User: How does a binder grip a site that is part helix and part glycine-rich loop, mixing aromatic rings, acidic side chains and exposed backbone? My target is UPF0102 protein EYP36_06580 from Calditrichota, and my binder is a nanobody, numbered sequentially rather than by an antibody scheme.

Target: MSKTAKQQLGRKGEELAAAFLTKQGHKIISRNFRHGKGELDIVSIDSQVVVVSEVKSYLAPPLGAAEFRVNKQKQKQIIQTTYAFLAEHPNLQGMDVRFDVLIVDFSTYPAQIIRHRAAFWDEEGWG

Starting nanobody: EVQLVESGGGLVQAGGSLRLSCVASGIDIKKNLMAWYRQPPGNERDWVATILNEYTSYADSVKGRFTVSRDNAKNTLYLQMNSLEPEDTATYYCWDRKKKIWGQGTLVTVSS

Predicted structure:
């Protein structure tokens, strides 16, 4: 797959993920937030919880639990970027934070969204 | 027992400076999101500044005049307030996000 095709797949996956979250009652408050080298794919509010969703898109069915994992370095980067985001949004700073992974499976029509709620957490105790 | 204790408030003339301190006990604030709020007489509590690790942010009304900082060895949060205006008159509170606790407040009065 070319770099352009991978970029387009990623954009389509994020659009579908945002639509899925909206349908589930989330209020989308940010997409593709960047701070330093970190990026947050989707930030939303779900019942007074700030939800940070990492979106992973696939052309073939995911083969197992490993495909839902975010490695520890990426987890740390997402967590640090989330606290930078919260520092810029004082109205959100009192809310609990949850980190989800959304798999967008394009091997079916329509594409299927598989959500892993609370896929990882801040083990280092930042907050 | 977890406590936040603010100090450094007082009466100051417009254009003056003050440094507020917030000493934390019973918690280690090194990794915590901490914030300063203020409550002007007869008004609601307003956000002033936030610090988490290296990241800081400020309300528009204080940007460029106030600086939030932290001394982890002393477990203390600071607010340096410069170019004070009468509109800065308020009780100033520190807040810890992790425990969701407030200090008792310290009064700042800025006279003309």
């Amino acid at each position: 797959m070319s770099k352009t095709a991978k970029q387009q797949l990623g954009r389509k996956g994020e659009e579908l993920a945002a639509a899925f979250l909206t349908k589930q009652g989330h209020k989308i408050i940010s997409r593709n937030f960047r701070h330093g080298k970190g990026e947050l794919d989707i930030v939303s509010i779900d019942s007074q919880v700030v939800v940070v969703s990492e979106v992973k898109s696939y052309l073939a069915p995911p083969l197992g639990a490993a495909e839902f994992r975010v490695n520890k370095q990426k987890q740390k980067q997402i967590i640090q970027t989330t606290y930078a985001f919260l520092a810029e949004h004082p109205n959100l700073q009192g809310m609990d934070v949850r980190f989800d992974v959304l798999i967008v499976d394009f091997s079916t029509y329509p594409a299927q969204i598989i959500r892993h709620r609370a896929a990882f957490w801040d083990e280092e105790g930042w907050g | 027992e977890v406590q936040l204790v603010e100090s450094g408030g007082g009466l100051v003339q417009a254009g003056g400076s003050l440094r507020l301190s917030c000493v934390a006990s019973g918690i280690d604030i090194k990794k915590n999101l901490m914030a300063w709020y203020r409550q002007p007489p007869g008004n609601e509590r307003d956000w002033v500044a936030t610090i988490l690790n290296e990241y800081t942010s400020y309300a528009d009304s204080v940007k460029g005049r106030f600086t939030v900082s932290r001394d982890n060895a002393k477990n203390t949060l600071y607010l340096q307030m410069n170019s004070l205006e009468p509109e800065d008159t308020a009780t100033y509170y520190c807040w810890d996000r992790k425990k969701k606790i407030w200090g008792q407040g310290t009064l700042v009065t800025v006279s003309s």

Reply: It has to cover nonpolar surface while finding partners for the polar groups it buries. All structures and binding effects here are computed, not measured. Each candidate makes a substitution in the working design, meaning the best so far.

User: Binder Leu33, in CDR1, rests against target Gln93 and shares a backbone hydrogen bond with Gly127. Is L33P harmful or helpful?

Reply: Very harmful, the prediction suggests. No reliable bound arrangement emerges. Proline lacks an amide hydrogen and constrains the chain, so it may disrupt the backbone pairing as well as leucine's fit.

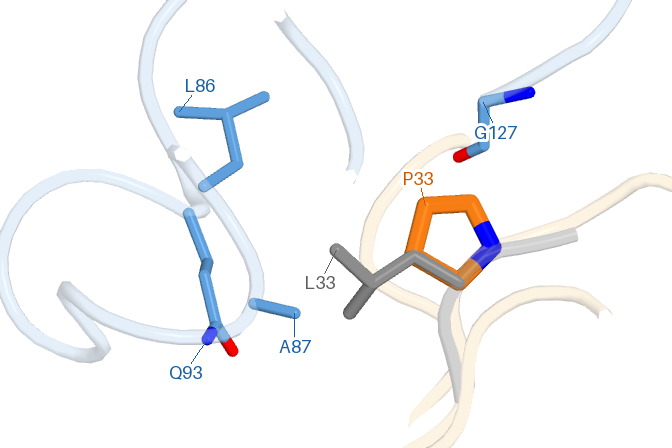
L33P overlaid on the earlier pose near target Leu86, Ala87, Gln93 and Gly127, with the old side chain gray, the new orange and target residues blue. Each close-up shows one of several predicted models, with close polar atoms joined by dashes; the text counts only contacts that most of the models share.

User: Binder Ser57, in CDR2, hydrogen-bonds to the backbone of target Ala87. Is the S57G variant worse at binding than the working design?

Reply: No, it's predicted to be better, and S57G is kept. Glycine only grazes target Ala87 and Glu88, but binder Asn53 and Tyr55 now reach target Tyr83. Binder Lys31 trades its backbone bonds and its contact with target Trp126 for a salt bridge to Glu124. Less bulk may let CDR2 settle against the helix.

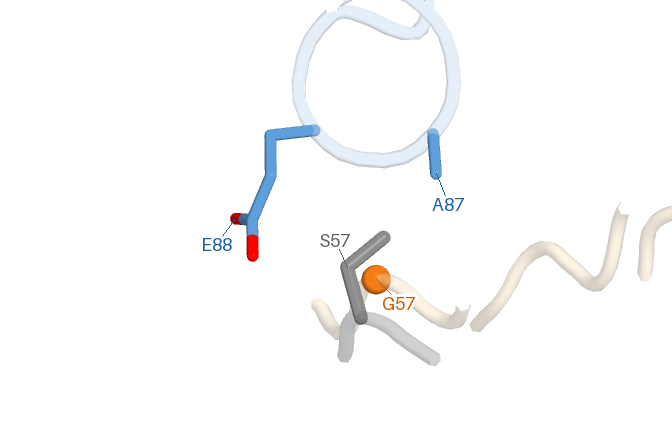
S57G beside target Ala87 and Glu88.

User: Binder Lys98, in CDR3, now touches target Gly127. Would K98R tighten or loosen the grip?

Reply: Neither, by prediction, so lysine stays. Arginine makes the same contact with the same charge, apparently adding nothing.

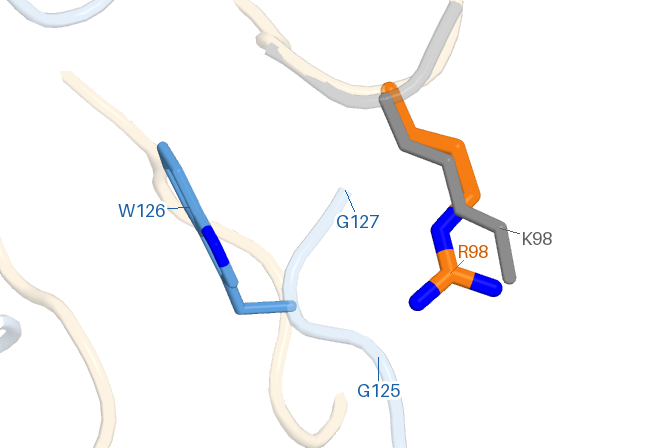
K98R with target Gly125, Trp126 and Gly127.

User: Binder Leu52, in CDR2, lies against target Tyr83. If the binder carried L52F, would binding get stronger?

Reply: No, it is expected to weaken instead. Phenylalanine reaches target Gln80, Tyr83 and Trp126, but binder Asn53 and Tyr55 both lose hold of that tyrosine. The larger ring may gain contacts at its neighbours' expense.

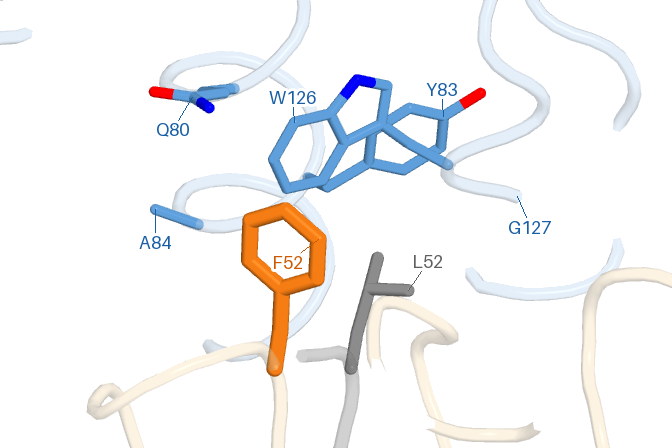
L52F among target Gln80, Tyr83, Ala84 and Trp126.

User: Binder Thr50, in CDR2, touches and hydrogen-bonds to target Gln93. Is T50V harmful or helpful?

Reply: Severely harmful in the model, which finds no convincing placement for the binder. Valine is about threonine's size but has no hydroxyl, suggesting that the hydrogen bond matters.

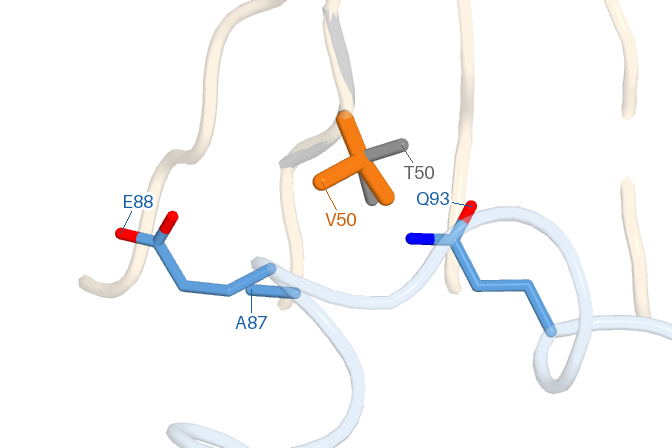
T50V overlaid on the earlier pose, with target Ala87, Glu88 and Gln93.

User: Binder Ala35, in CDR1, just brushes target Gln93. Does A35V bind worse than the working design?

Reply: Yes, it's predicted to be worse. Valine hardly reaches that glutamine either, while binder Lys98 and Lys100 lose their contacts with target Gly127 and Gly94, respectively. The added bulk may nudge CDR3.

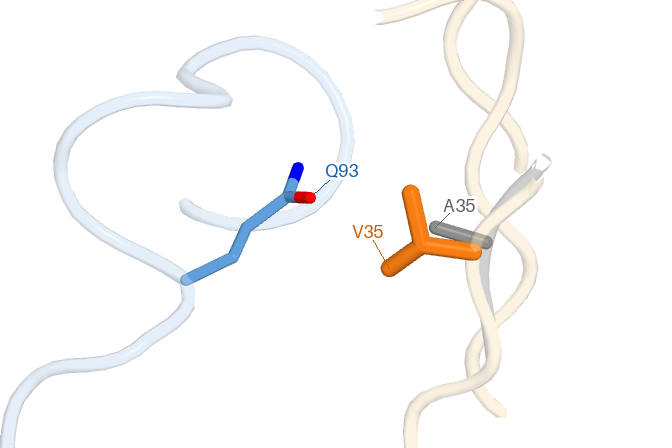
A35V with target Gln93.

User: Binder Leu33 still contacts target Gln93 and pairs with Gly127's backbone. Would L33Y tighten or loosen the grip?

Reply: Loosen it greatly, as modelled. Tyrosine touches target Tyr83, Leu86 and Gln93, and hydrogen-bonds to Gln93 and the backbones of Ala87 and Trp126. Yet binder Thr50 stops packing against target Gln93, and CDR3 loses some loop contacts. The ring probably crowds a space that suits leucine.

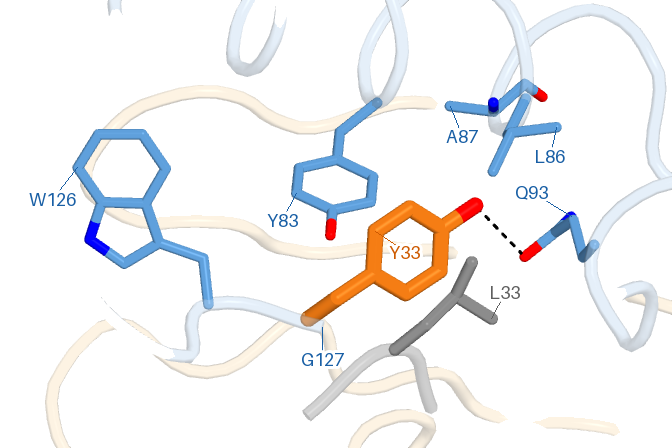
L33Y among target Tyr83, Leu86, Ala87, Gln93 and Trp126.

User: Binder Asn32, in CDR1, sits against target Gly127. With N32Y, would binding get stronger?

Reply: No, predicted binding weakens. Tyrosine finds no lasting partner, binder Lys31 loses its salt bridge, and binder Arg97 and Lys98 leave target Gly127. A ring here may unsettle the fit of the target's tail.

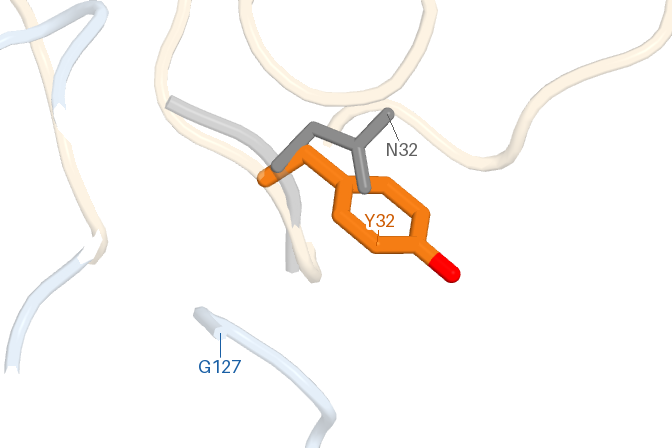
N32Y with target Gly127.

User: Binder Arg97, in CDR3, hydrogen-bonds to the backbones of target Gln93 and Met95 and lies against Gln93, Trp126 and Gly127. Is R97S harmful or helpful?

Reply: Neither, apparently: computed binding is similar, and arginine stays. Serine only skims target Gln93 and Trp126. The contacts don't explain why losing so much costs so little.

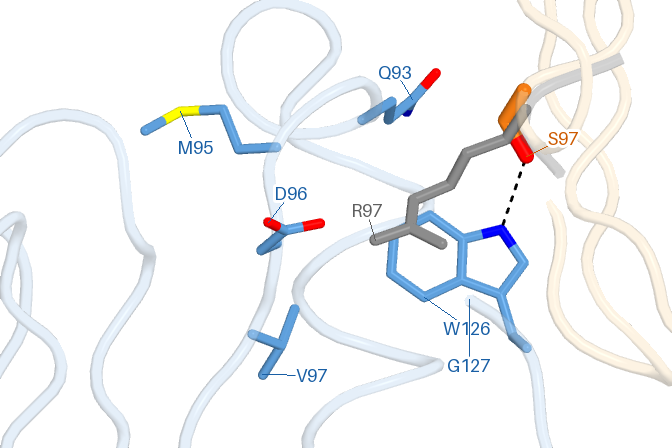
R97S with target Gln93, Met95, Trp126 and Gly127.

User: Binder Gly57 scarcely meets target Ala87 and Glu88. Is the G57Y candidate worse at binding than the working design?

Reply: Yes, worse in the prediction. Tyrosine presses on both residues, but binder Asn53 and Tyr55 lose target Tyr83, and binder Lys31 loses its salt bridge. Those contacts arrive with glycine and leave with it, suggesting that this position is best kept small.

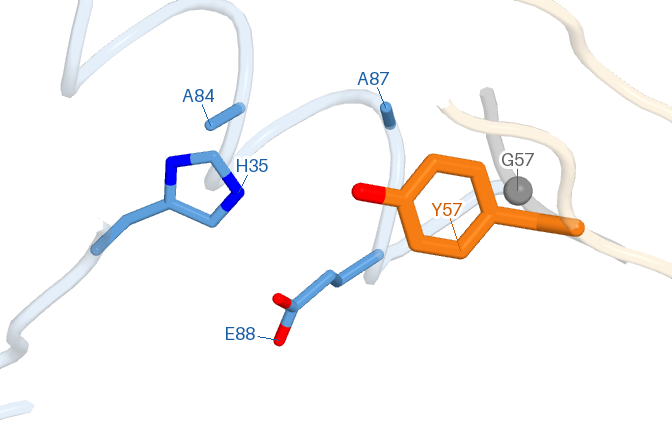
G57Y near target His35, Ala84, Ala87 and Glu88.

User: Binder Lys98 still rests on target Gly127. Would K98L tighten or loosen the grip?

Reply: Likely neither, according to the model, so lysine remains. Leucine keeps the contact, which suggests that positive charge is dispensable here.

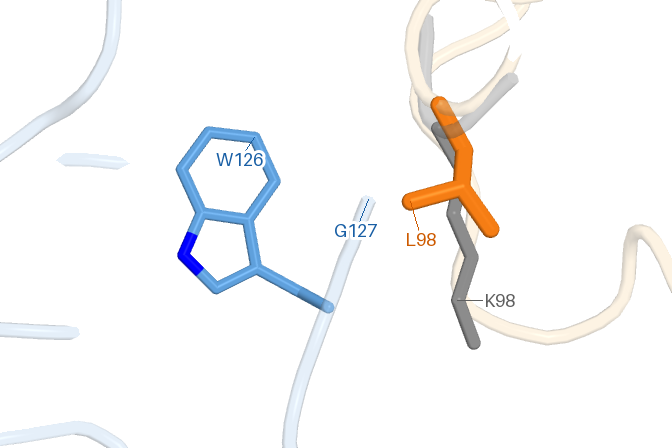
K98L beside target Trp126 and Gly127.

User: Binder Asn53, in CDR2, leans on target Tyr83. If the binder carried N53L, would binding get stronger?

Reply: Yes, it is predicted to strengthen, and N53L joins the working design. Leucine meets the same ring, and its nonpolar surface probably suits it better than an amide does. Elsewhere, binder Lys31 swaps its salt bridge for bonds to the backbones of target Glu124 and Gly127, while binder Tyr55 leaves target His35.

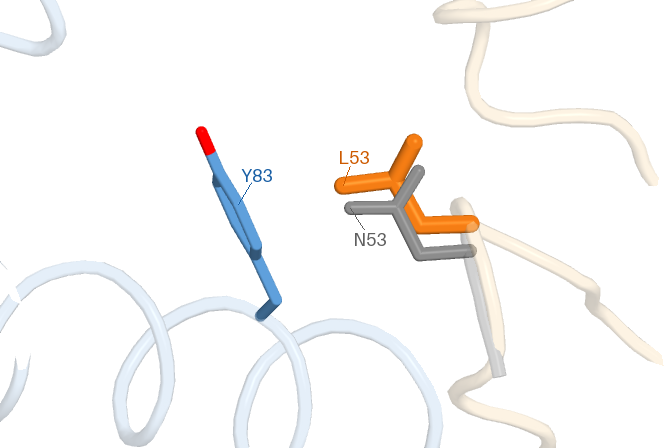
N53L beside target Tyr83.

User: In this new background, binder Thr50 touches target Ala87 and Gln93, still hydrogen-bonding to the latter. Is T50V harmful or helpful here?

Reply: Again the prediction is very harmful, with no dependable bound structure. The repeat strengthens the inference that target Gln93 needs a polar partner here.

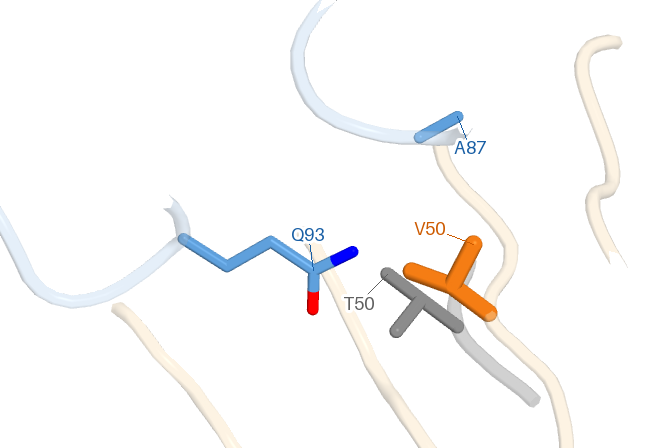
T50V with target Ala87 and Gln93.

User: Binder Lys31, in CDR1, bonds to the backbones of target Glu124 and Gly127. Does K31R bind worse than the working design?

Reply: No, its computed binding is better, so K31R is carried forward. Arginine forms salt bridges with target Asp122 and Glu124, lies along Glu124, bonds to Gly125's backbone and keeps the Gly127 pairing. Its broad guanidinium group can probably serve more partners at once than lysine's amine.

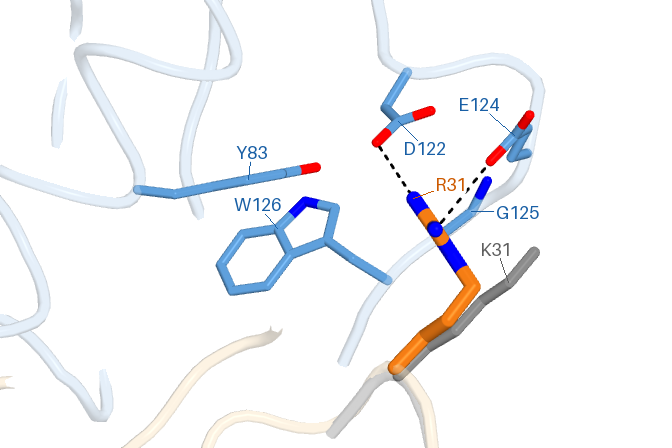
K31R with target Asp122, Glu124 and Gly125.

User: Would R31G, replacing the binder arginine that now bridges target Asp122 and Glu124, tighten or loosen the grip?

Reply: Loosen it sharply, the model predicts. Glycine holds no stable contact, and binder Asn32, Leu33 and Arg97 lose their links to target Gly127. A long, positive side chain seems to help hold the tail in place for its neighbours.

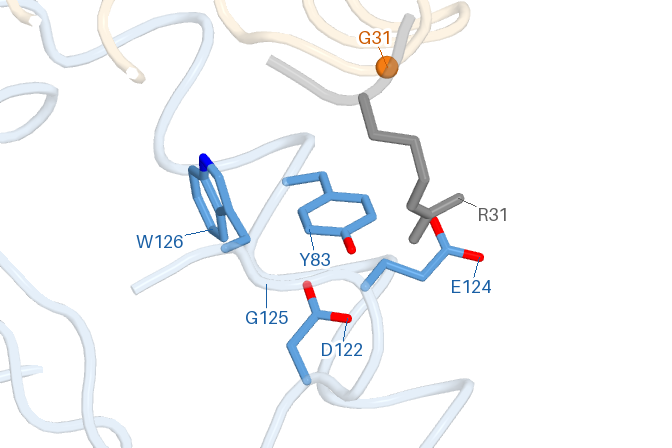
R31G with target Asp122, Glu124 and Gly125.

User: Binder Lys100, in CDR3, touches target Gly94. With K100Q, would binding get stronger?

Reply: No, it is expected to stay about the same, so lysine is retained. Glutamine hydrogen-bonds to that glycine's backbone instead, perhaps an even trade.

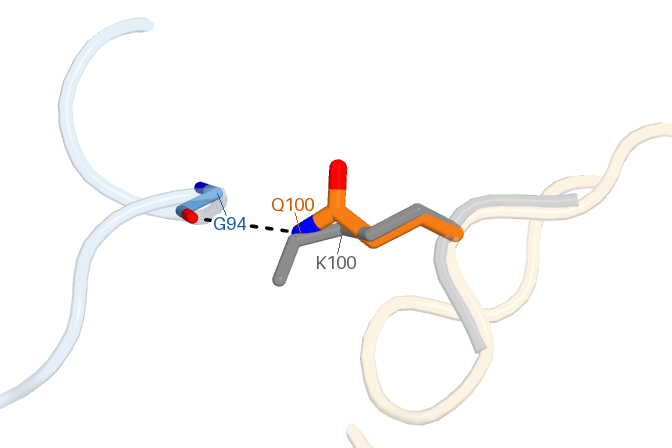
K100Q beside target Gly94.

User: Binder Arg97 still bonds to the backbones of target Gln93 and Met95 and touches Gln93, Trp126 and Gly127. Is R97L harmful or helpful?

Reply: Very harmful, as computed. Leucine keeps only target Trp126 and Gly127, the binder shifts, and its Arg31 loses the salt bridge to target Asp122. Since serine is tolerated, lost hydrogen bonds alone are an unlikely explanation. A branched, nonpolar group may sit badly beside this polar backbone, though the two candidates also differ in background.

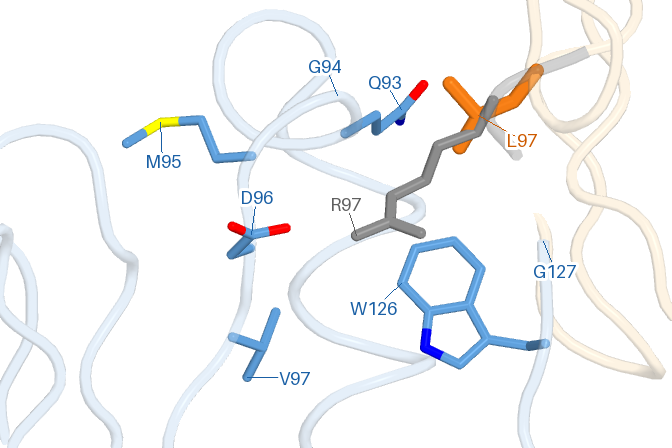
R97L with target Gln93, Met95, Trp126 and Gly127.

User: Which design comes out best overall?

Reply: The one carrying S57G, N53L and K31R. It is predicted to bind far better than the start, with a confidently modelled interface.

Its sequence: EVQLVESGGGLVQAGGSLRLSCVASGIDIKRNLMAWYRQPPGNERDWVATILLEYTGYADSVKGRFTVSRDNAKNTLYLQMNSLEPEDTATYYCWDRKKKIWGQGTLVTVSS

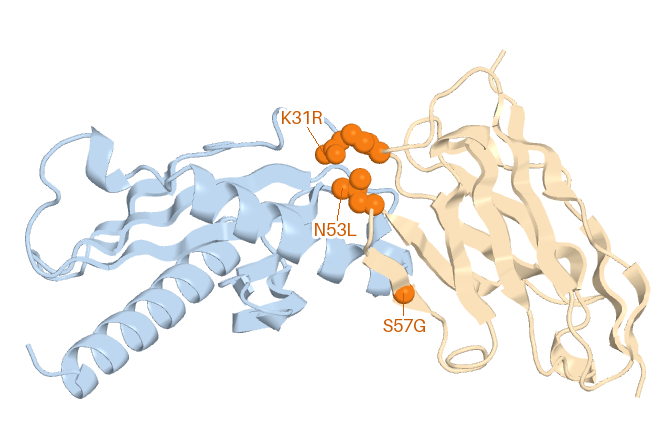
The whole final complex, with the target pale blue, the binder pale orange and side chains that differ from the start as orange spheres.

User: So what does this target want from a binder?

Reply: The predictions favor arginine at binder position 31, facing target Asp122 and Glu124. Around target Gln93, they favor binder Thr50 with its hydroxyl and binder Leu33, whose backbone also pairs with target Gly127. Along the helix, they favor leucines at binder positions 52 and 53 against target Tyr83, with glycine at binder position 57. Binder Trp47, Tyr55 and Trp95 also line the interface, but their importance is untested.

CDR3 looks more forgiving: position 98 accepts arginine or leucine, 100 accepts glutamine, and 97 accepts serine, at least in an earlier background.

The largest predicted penalties in the binder come from glycine at 31, proline or tyrosine at 33, valine at 50 and leucine at 97. Valine at 35 and the aromatic rings tried at 32, 52 and 57 are also best avoided. Overall, the predictions favor side chains that suit their target partners chemically and leave their neighbours room to make contact.